# Exploring a minibinder for the QdtA cupin domain

Target, a sugar 3,4-ketoisomerase QdtA cupin domain-containing protein: MKILQGGFFEDHRGIVSFNNLLDLNLVKRMYVIENIDKEICRAWQGHQIEKRWFVAVNGLFEIKVVKIDDFKTPSDKLESESFVLKGKSMDSLYIEEGHATSIQALEPNSKLVVFSDYNLGEIKDDYKFDSQKWKH

Starting minibinder, 89 residues: SAEEQFDKVKNNPRVKRFAKEALKTVLKENPKLKKISKNVKNPQTARALADLAGDKLKESGSPEKRAVGRGVPRAAQKFPLKLFRLLMQ

This is the structural model for those sequences.
């Protein structure tokens, strides 16, 4: 897992936020997550092959990440690491293959852009685990 | 510089107090952030919390607090975990 640091600049016209470290040549698709409220937690989505990049474009998100030991029968005792993504800064959380994630908005009107290196349906690589499996 | 701003927070009791109070307010206003703050291991999360504390200070009517609000995130650019630990003492 790796943070690709973003940035912004501001003048009398407003703000331009950017990320110059995320390599768009690797990206095949993108989508936007907007949870209905802060109580929704999208957990746990795993990918054995697919890489993902998360970027908050508005608001605030907590992303928890678990490195999976065995995708068929993962241990219940795996530890998660928590990352906070804030809009404006456009920091990107890069998730290598072999991880599961949980996604929760910490503010209203939070929007998270997700990039992937595979087209939708190109591979069978979606693993879902019980939402309470690594909950702490 | 980031080094100068970190030294200011470390060595100036007024600056440290304003930054600690701002972080405390951020955590009080968001219980999920308060839970997260108890086990911050990665530098990016520490920077995000410092940015939020800086935003809180920039809302102040006090020019001194607004200046601290600009400096705290800058210090966190280079010393995010050290700054966070200092403010959580």
């Amino acid at each position: 897992m790796k943070i690709l640091q973003g940035g912004f600049f501001e003048d009398h016209r407003g703000i331009v936020s950017f990320n110059n470290l995320l390599d768009l040549n690797l990206v095949k698709r993108m989508y936007v997550i907007e949870n209905i409220d802060k109580e929704i937690c999208r957990a746990w989505q795993g990918h054995q092959i697919e890489k993902r990049w998360f970027v908050a474009v508005n608001g605030l998100f907590e992303i928890k990440v678990v490195k999976i030991d065995d995708f068929k029968t993962p241990s219940d005792k795996l530890e998660s690491e928590s990352f906070v993504l804030k809009g404006k800064s456009m920091d990107s959380l890069y998730i290598e293959e072999g991880h599961a994630t949980s996604i929760q908005a910490l503010e209203p009107n939070s929007k998270l852009v997700v990039f992937s290196d595979y087209n939708l349906g190109e591979i069978k690589d979606d693993y879902k685990f019980d939402s309470q499996k690594w909950k702490h | 510089s980031a080094e100068e701003q970190f030294d200011k927070v470390k060595n100036n009791p007024r600056v440290k107090r304003f930054a600690k109070e701002a972080l405390k307010t951020v955590l009080k206003e968001n219980p999920k952030l308060k839970k997260i703050s108890k086990n911050v291991k990665n530098p990016q999360t520490a920077r995000a919390l410092a940015d939020l504390a800086g935003d809180k200070l920039k809302e102040s009517g006090s020019p001194e607090k607004r200046a601290v609000g600009r400096g705290v995130p800058r210090a966190a650019q280079k010393f995010p975990l050290k700054l966070f630990r200092l403010l959580m003492q």

The site combines exposed hydrophobic target residues (I3, F8, L60, F83, V84, L106) with charged ones (E10, E62, K86, K88, D91), spread over strands and loops. The binder approaches mainly with helices 3 and 4 and the loop between them, while helix 5 reaches target Q5.

All structures and outcomes here are computed predictions, so real binding may differ. Each mutant is compared with the template, meaning the best design so far.

## P73E and K78R

Q: What do P73E and K78R do in binder helix 5?

A: The mutant outperforms the starting design in silico and becomes the template. P73 has no stable target contact, whereas E73 rests against target F8 and forms a salt bridge with K88, despite the nearby negative E10. Binder D55 also gains a bridge to target K88. Position 78 makes no lasting contact either way, so E73 is the likelier contributor, though the changes arrive together.

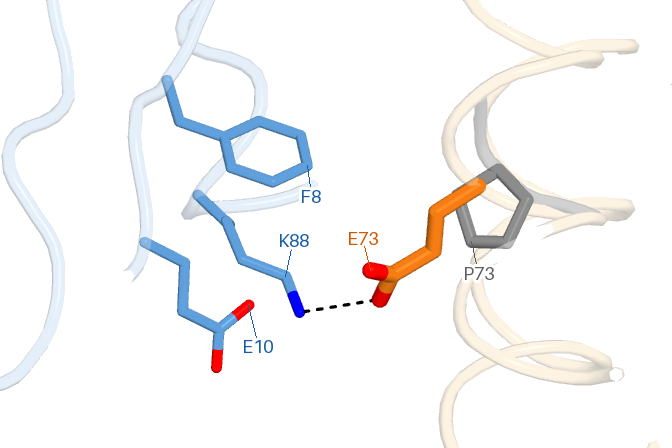
P73E near target F8, E10 and K88, with the old binder laid onto the new pose, the old side chain gray, the new one orange and target residues blue. In every panel, a dashed line is a polar contact in that particular model; only those that persist from model to model count as bonds in the text.

## K32R and V68I

Q: How does K32R in helix 3 fare alongside V68I in helix 5?

A: The mutant matches the template in silico and is set aside. Like lysine, R32 hydrogen-bonds to target Q104 and lies against Q104 and L106. Neither residue at binder position 68 engages the target steadily.

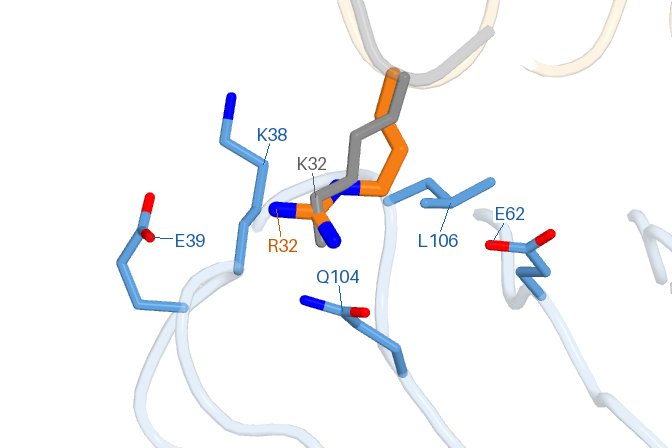
K32R with target K38, E39, E62, Q104 and L106.

## A48D and D51Q

Q: What follows from A48D and D51Q in helix 4?

A: This pair underperforms severely in silico and is dropped. In the template, A48 sits against target V84 and D51 against K86; the mutant cannot be placed reliably on the target. Pressing a carboxylate against valine could be costly, as could removing a negative charge beside lysine, but these effects are not separated.

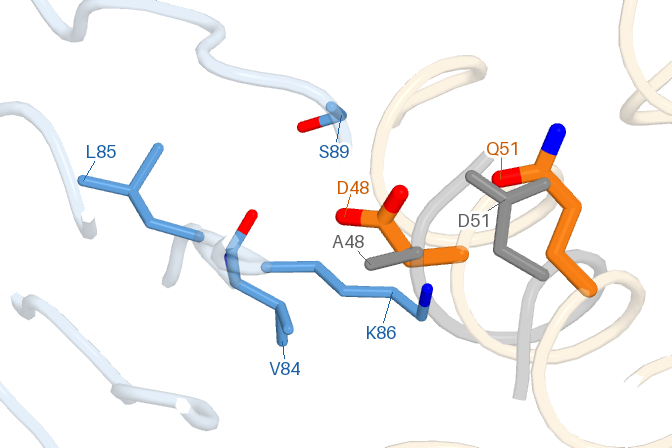
A48D and D51Q with target V84, L85, K86 and S89.

## K32R

Q: What does K32R do alone?

A: It performs on a par with the template in silico and is not kept. R32 retains contact with target L106 but exchanges Q104 for a salt bridge with E62, close to the positive K64. Either long, basic side chain appears to suit this spot.

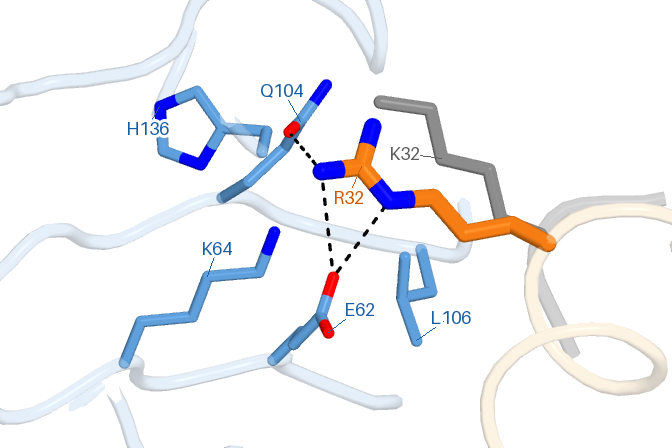
K32R with target E62, K64, Q104, L106 and H136.

## Q44Y and R47H

Q: How does helix 4 respond to Q44Y and R47H?

A: The mutant underperforms in silico, so the template stays. Q44 touches target I3, L85 and D91 and hydrogen-bonds to the V84 backbone; Y44 touches only I3 and F83. H47 loses arginine's salt bridge to target D91 and hydrogen bond to the G6 backbone. Binder T45 shifts from target V84 to S82, suggesting a displaced helix, for which either change could be responsible.

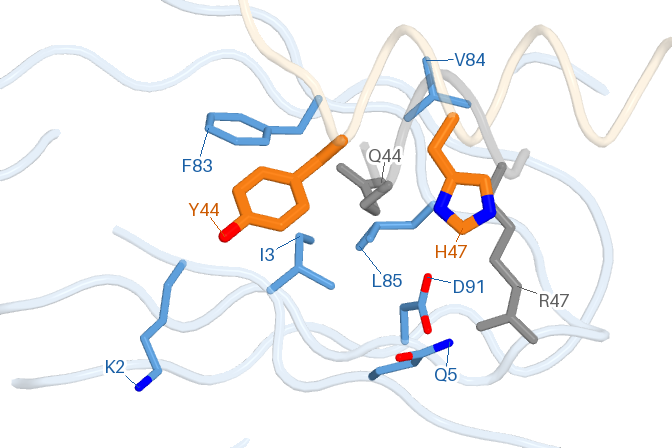
Q44Y and R47H with target K2, I3, Q5, F83, V84, L85 and D91.

## Q44S

Q: What is the effect of Q44S?

A: It outperforms the template by a wide margin in silico and takes its place. S44 gives up target L85 but keeps I3, D91 and the hydrogen bond to the V84 backbone. Neighbouring binder P43 now reaches target I3, so a smaller side chain may let helix 4 seat more snugly. Several polar contacts elsewhere disappear, however, and the contacts alone do not explain so large a gain.

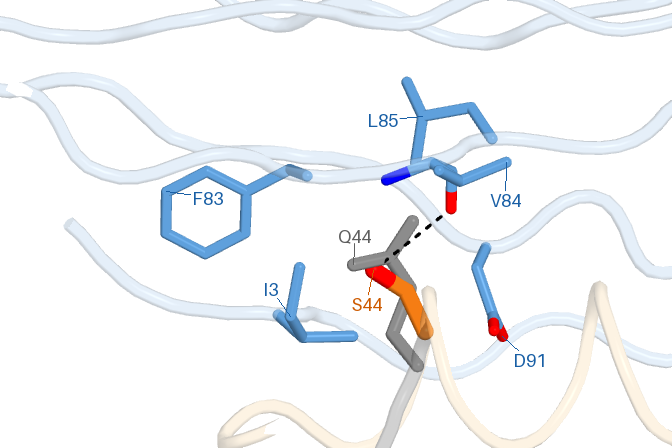
Q44S with target I3, F83, V84, L85 and D91.

## I36M

Q: What happens with I36M in helix 3?

A: Methionine underperforms isoleucine in silico and is discarded. Both lie against target E62 and V84, so the contacts offer no explanation. The stiffer, branched isoleucine may simply fit this surface better.

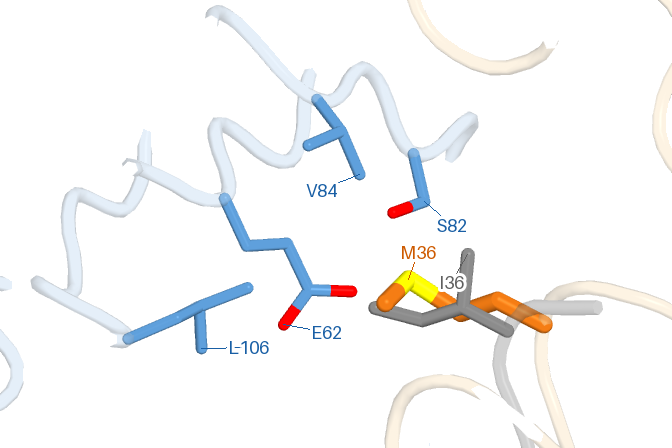
I36M with target E62, S82, V84 and L106.

## N30R and A48S

Q: What comes of N30R in a binder loop together with A48S in helix 4?

A: The result is level with the template in silico, and neither change is retained. N30 only grazes target L106, while R30 hydrogen-bonds to its backbone and forms a salt bridge with E107. S48 stays against target V84 and adds a backbone hydrogen bond there. The cost of stripping water from these polar groups may cancel their benefit.

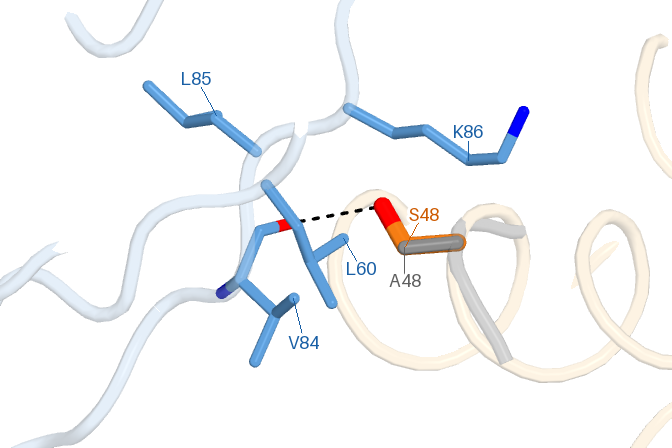
A48S with target L60, V84, L85 and K86.

## D55N

Q: How does D55N in helix 4 compare?

A: It ties with the template in silico, and D55 stays. The salt bridge to target K86 fades to a glancing contact. That bridge seems dispensable, perhaps because binder D51 remains near the same lysine.

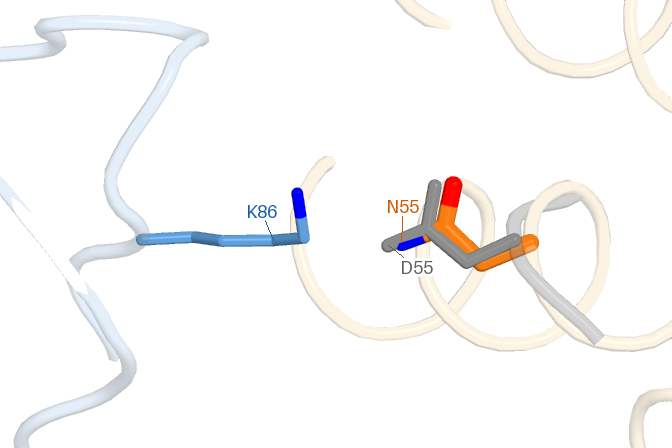
D55N with target K86.

## R47E and E73N

Q: What results from R47E in helix 4 with E73N in helix 5?

A: The mutant underperforms heavily in silico and is dropped. R47 contacts target G6, S89 and D91; E47 instead sets a negative charge beside D91, probably causing repulsion. N73 leaves target F8 and reduces the K88 salt bridge to a hydrogen bond. New bridges from binder D51 to target K86 and K88 do not compensate.

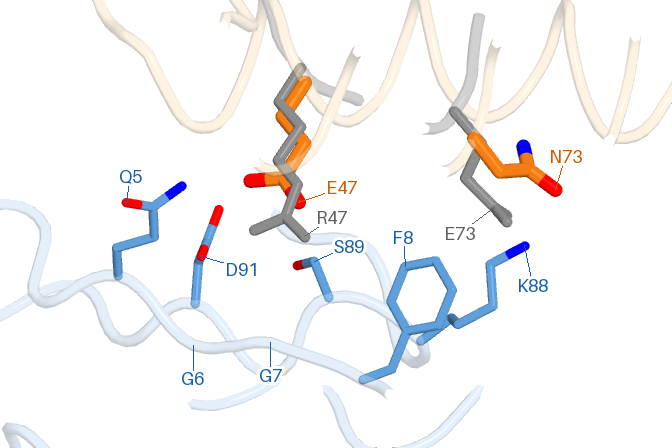
R47E and E73N with target Q5, G6, G7, F8, K88, S89 and D91.

## E73N

Q: What does E73N do by itself?

A: It underperforms in silico, though less than the preceding pair, and is not kept. Shorter and uncharged, N73 loses target F8 and only brushes K88. The comparison suggests that both E73 and R47 contribute in the template.

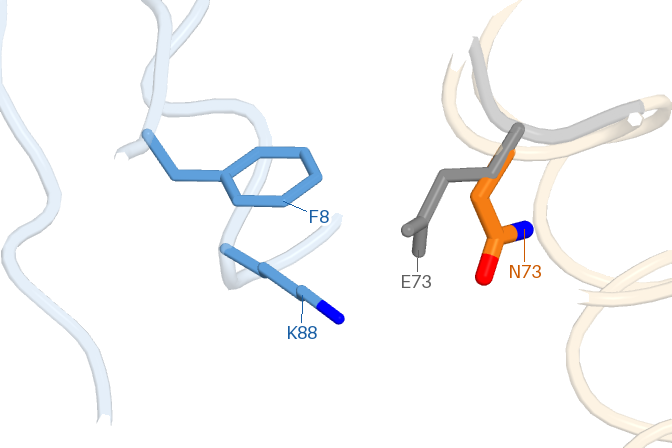
E73N with target F8 and K88.

## R47K and E73D

Q: How do R47K and E73D, which preserve both charges, fare?

A: Together they underperform sharply in silico, leaving the template in place. K47 still forms a salt bridge with target D91 but loses G6 and S89. D73 misses target F8 and hardly reaches K88. Charge alone appears insufficient; side-chain reach and shape probably matter too.

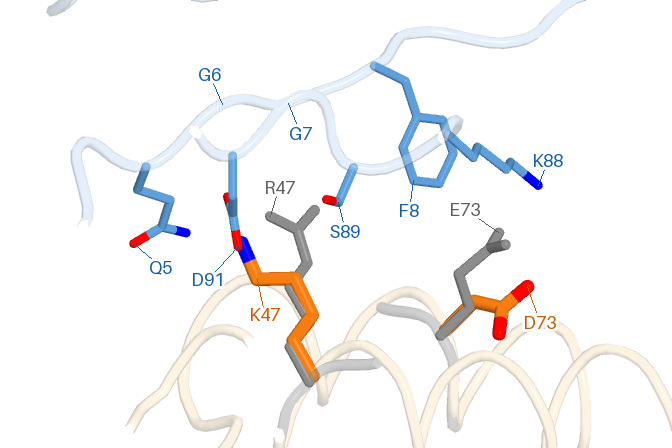
R47K and E73D with target Q5, G6, G7, F8, K88, S89 and D91.

## N30G and K32R

Q: What happens when the loop change N30G accompanies K32R?

A: The mutant is about even with the template in silico and is set aside. G30 loses a marginal contact with target L106. R32 keeps the salt bridge to target E62 but leaves Q104 and L106 and approaches K64. Position 30 seems to contribute little, and arginine again passes at 32.

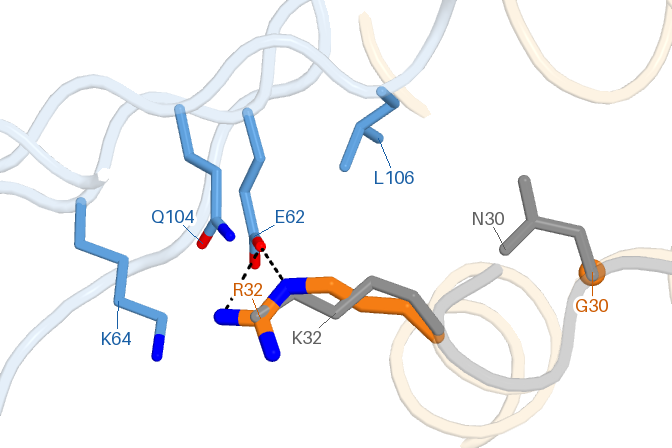
K32R and N30G with target E62, K64, Q104 and L106.

## E73D

Q: What is the effect of E73D alone?

A: Aspartate underperforms glutamate in silico, so E73 stays. D73 forms the salt bridge with target K88 but loses F8, while binder R47 moves from target G6 and S89 to Q5. Glutamate's extra methylene plausibly lets it reach both ring and lysine. The drop is milder than with R47K included, which argues for arginine at 47.

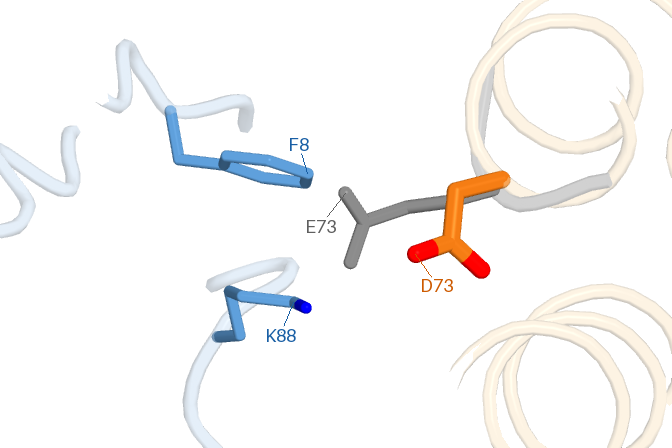
E73D with target F8 and K88.

## Q77W

Q: What does Q77W do in helix 5?

A: It neither outperforms nor underperforms in silico and is not adopted. The binder's backbone hydrogen bond to target Q5 survives, and W77 adds a bond to the G6 backbone. Binder R47 meanwhile loses target G6 and S89, so gain and loss may balance.

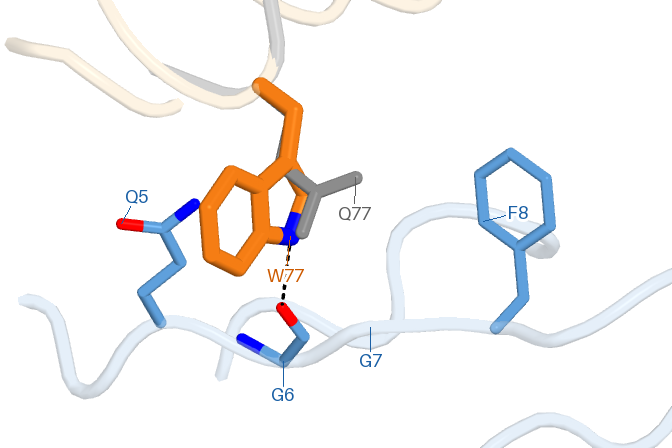
Q77W with target Q5, G6, G7 and F8.

## K32L and N42Q

Q: How does K32L in helix 3 combine with N42Q in the following loop?

A: The mutant underperforms by a large margin in silico and is discarded. L32 touches target K38 and L106 but cannot make lysine's polar contacts with E62 and Q104. Q42 stays against target F83 but hydrogen-bonds to E81 in place of the S82 backbone. Binder S44 also loses its bond to target V84, and P43 leaves I3. Either change could drive the decline.

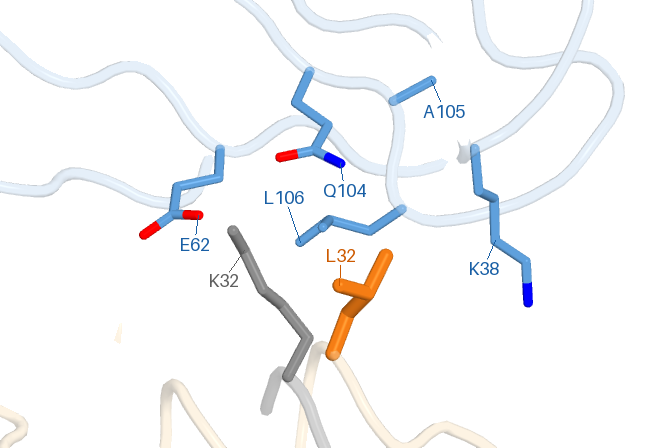
K32L with target K38, E62, Q104, A105 and L106.

## The final design

The best design carries P73E, K78R and Q44S. It far outperforms the start in silico, with a confidently predicted interface.

Final sequence: SAEEQFDKVKNNPRVKRFAKEALKTVLKENPKLKKISKNVKNPSTARALADLAGDKLKESGSPEKRAVGRGVERAAQRFPLKLFRLLMQ

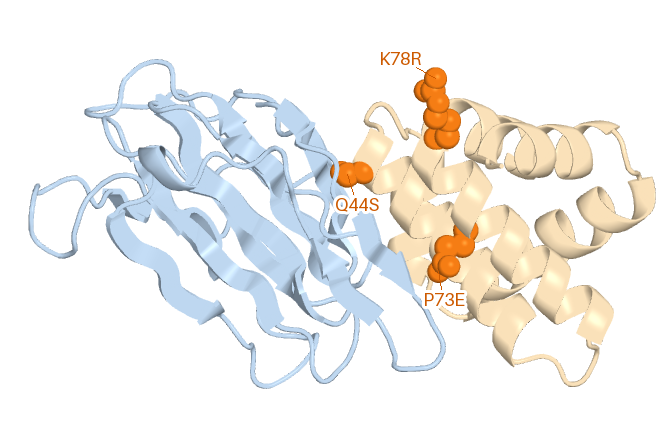
The final complex, with the target pale blue, the binder pale orange and side chains that differ from the start as orange spheres.

## What this target wants

The predictions favor helix 4 lying closely along the target's V84 strand, with serine at binder position 44 and a small residue at 48. Binder N42, S44 and T45 hydrogen-bond to that strand's backbone. Nearby, isoleucine is preferred to methionine at 36, and binder L33 and L52 cover target L60.

Around this core, the predictions favor long charged side chains: arginine at 47 for target D91, glutamate at 73 for target F8 and K88, and lysine or arginine at 32 near target E62 and Q104. Binder positions 30, 55, 68 and 77 tolerate the changes tried.

The predictions disfavor shortening E73 or replacing R47, even with the charge preserved. They also warn against the pairs A48D with D51Q, Q44Y with R47H, and K32L with N42Q, although the responsible change in each remains uncertain.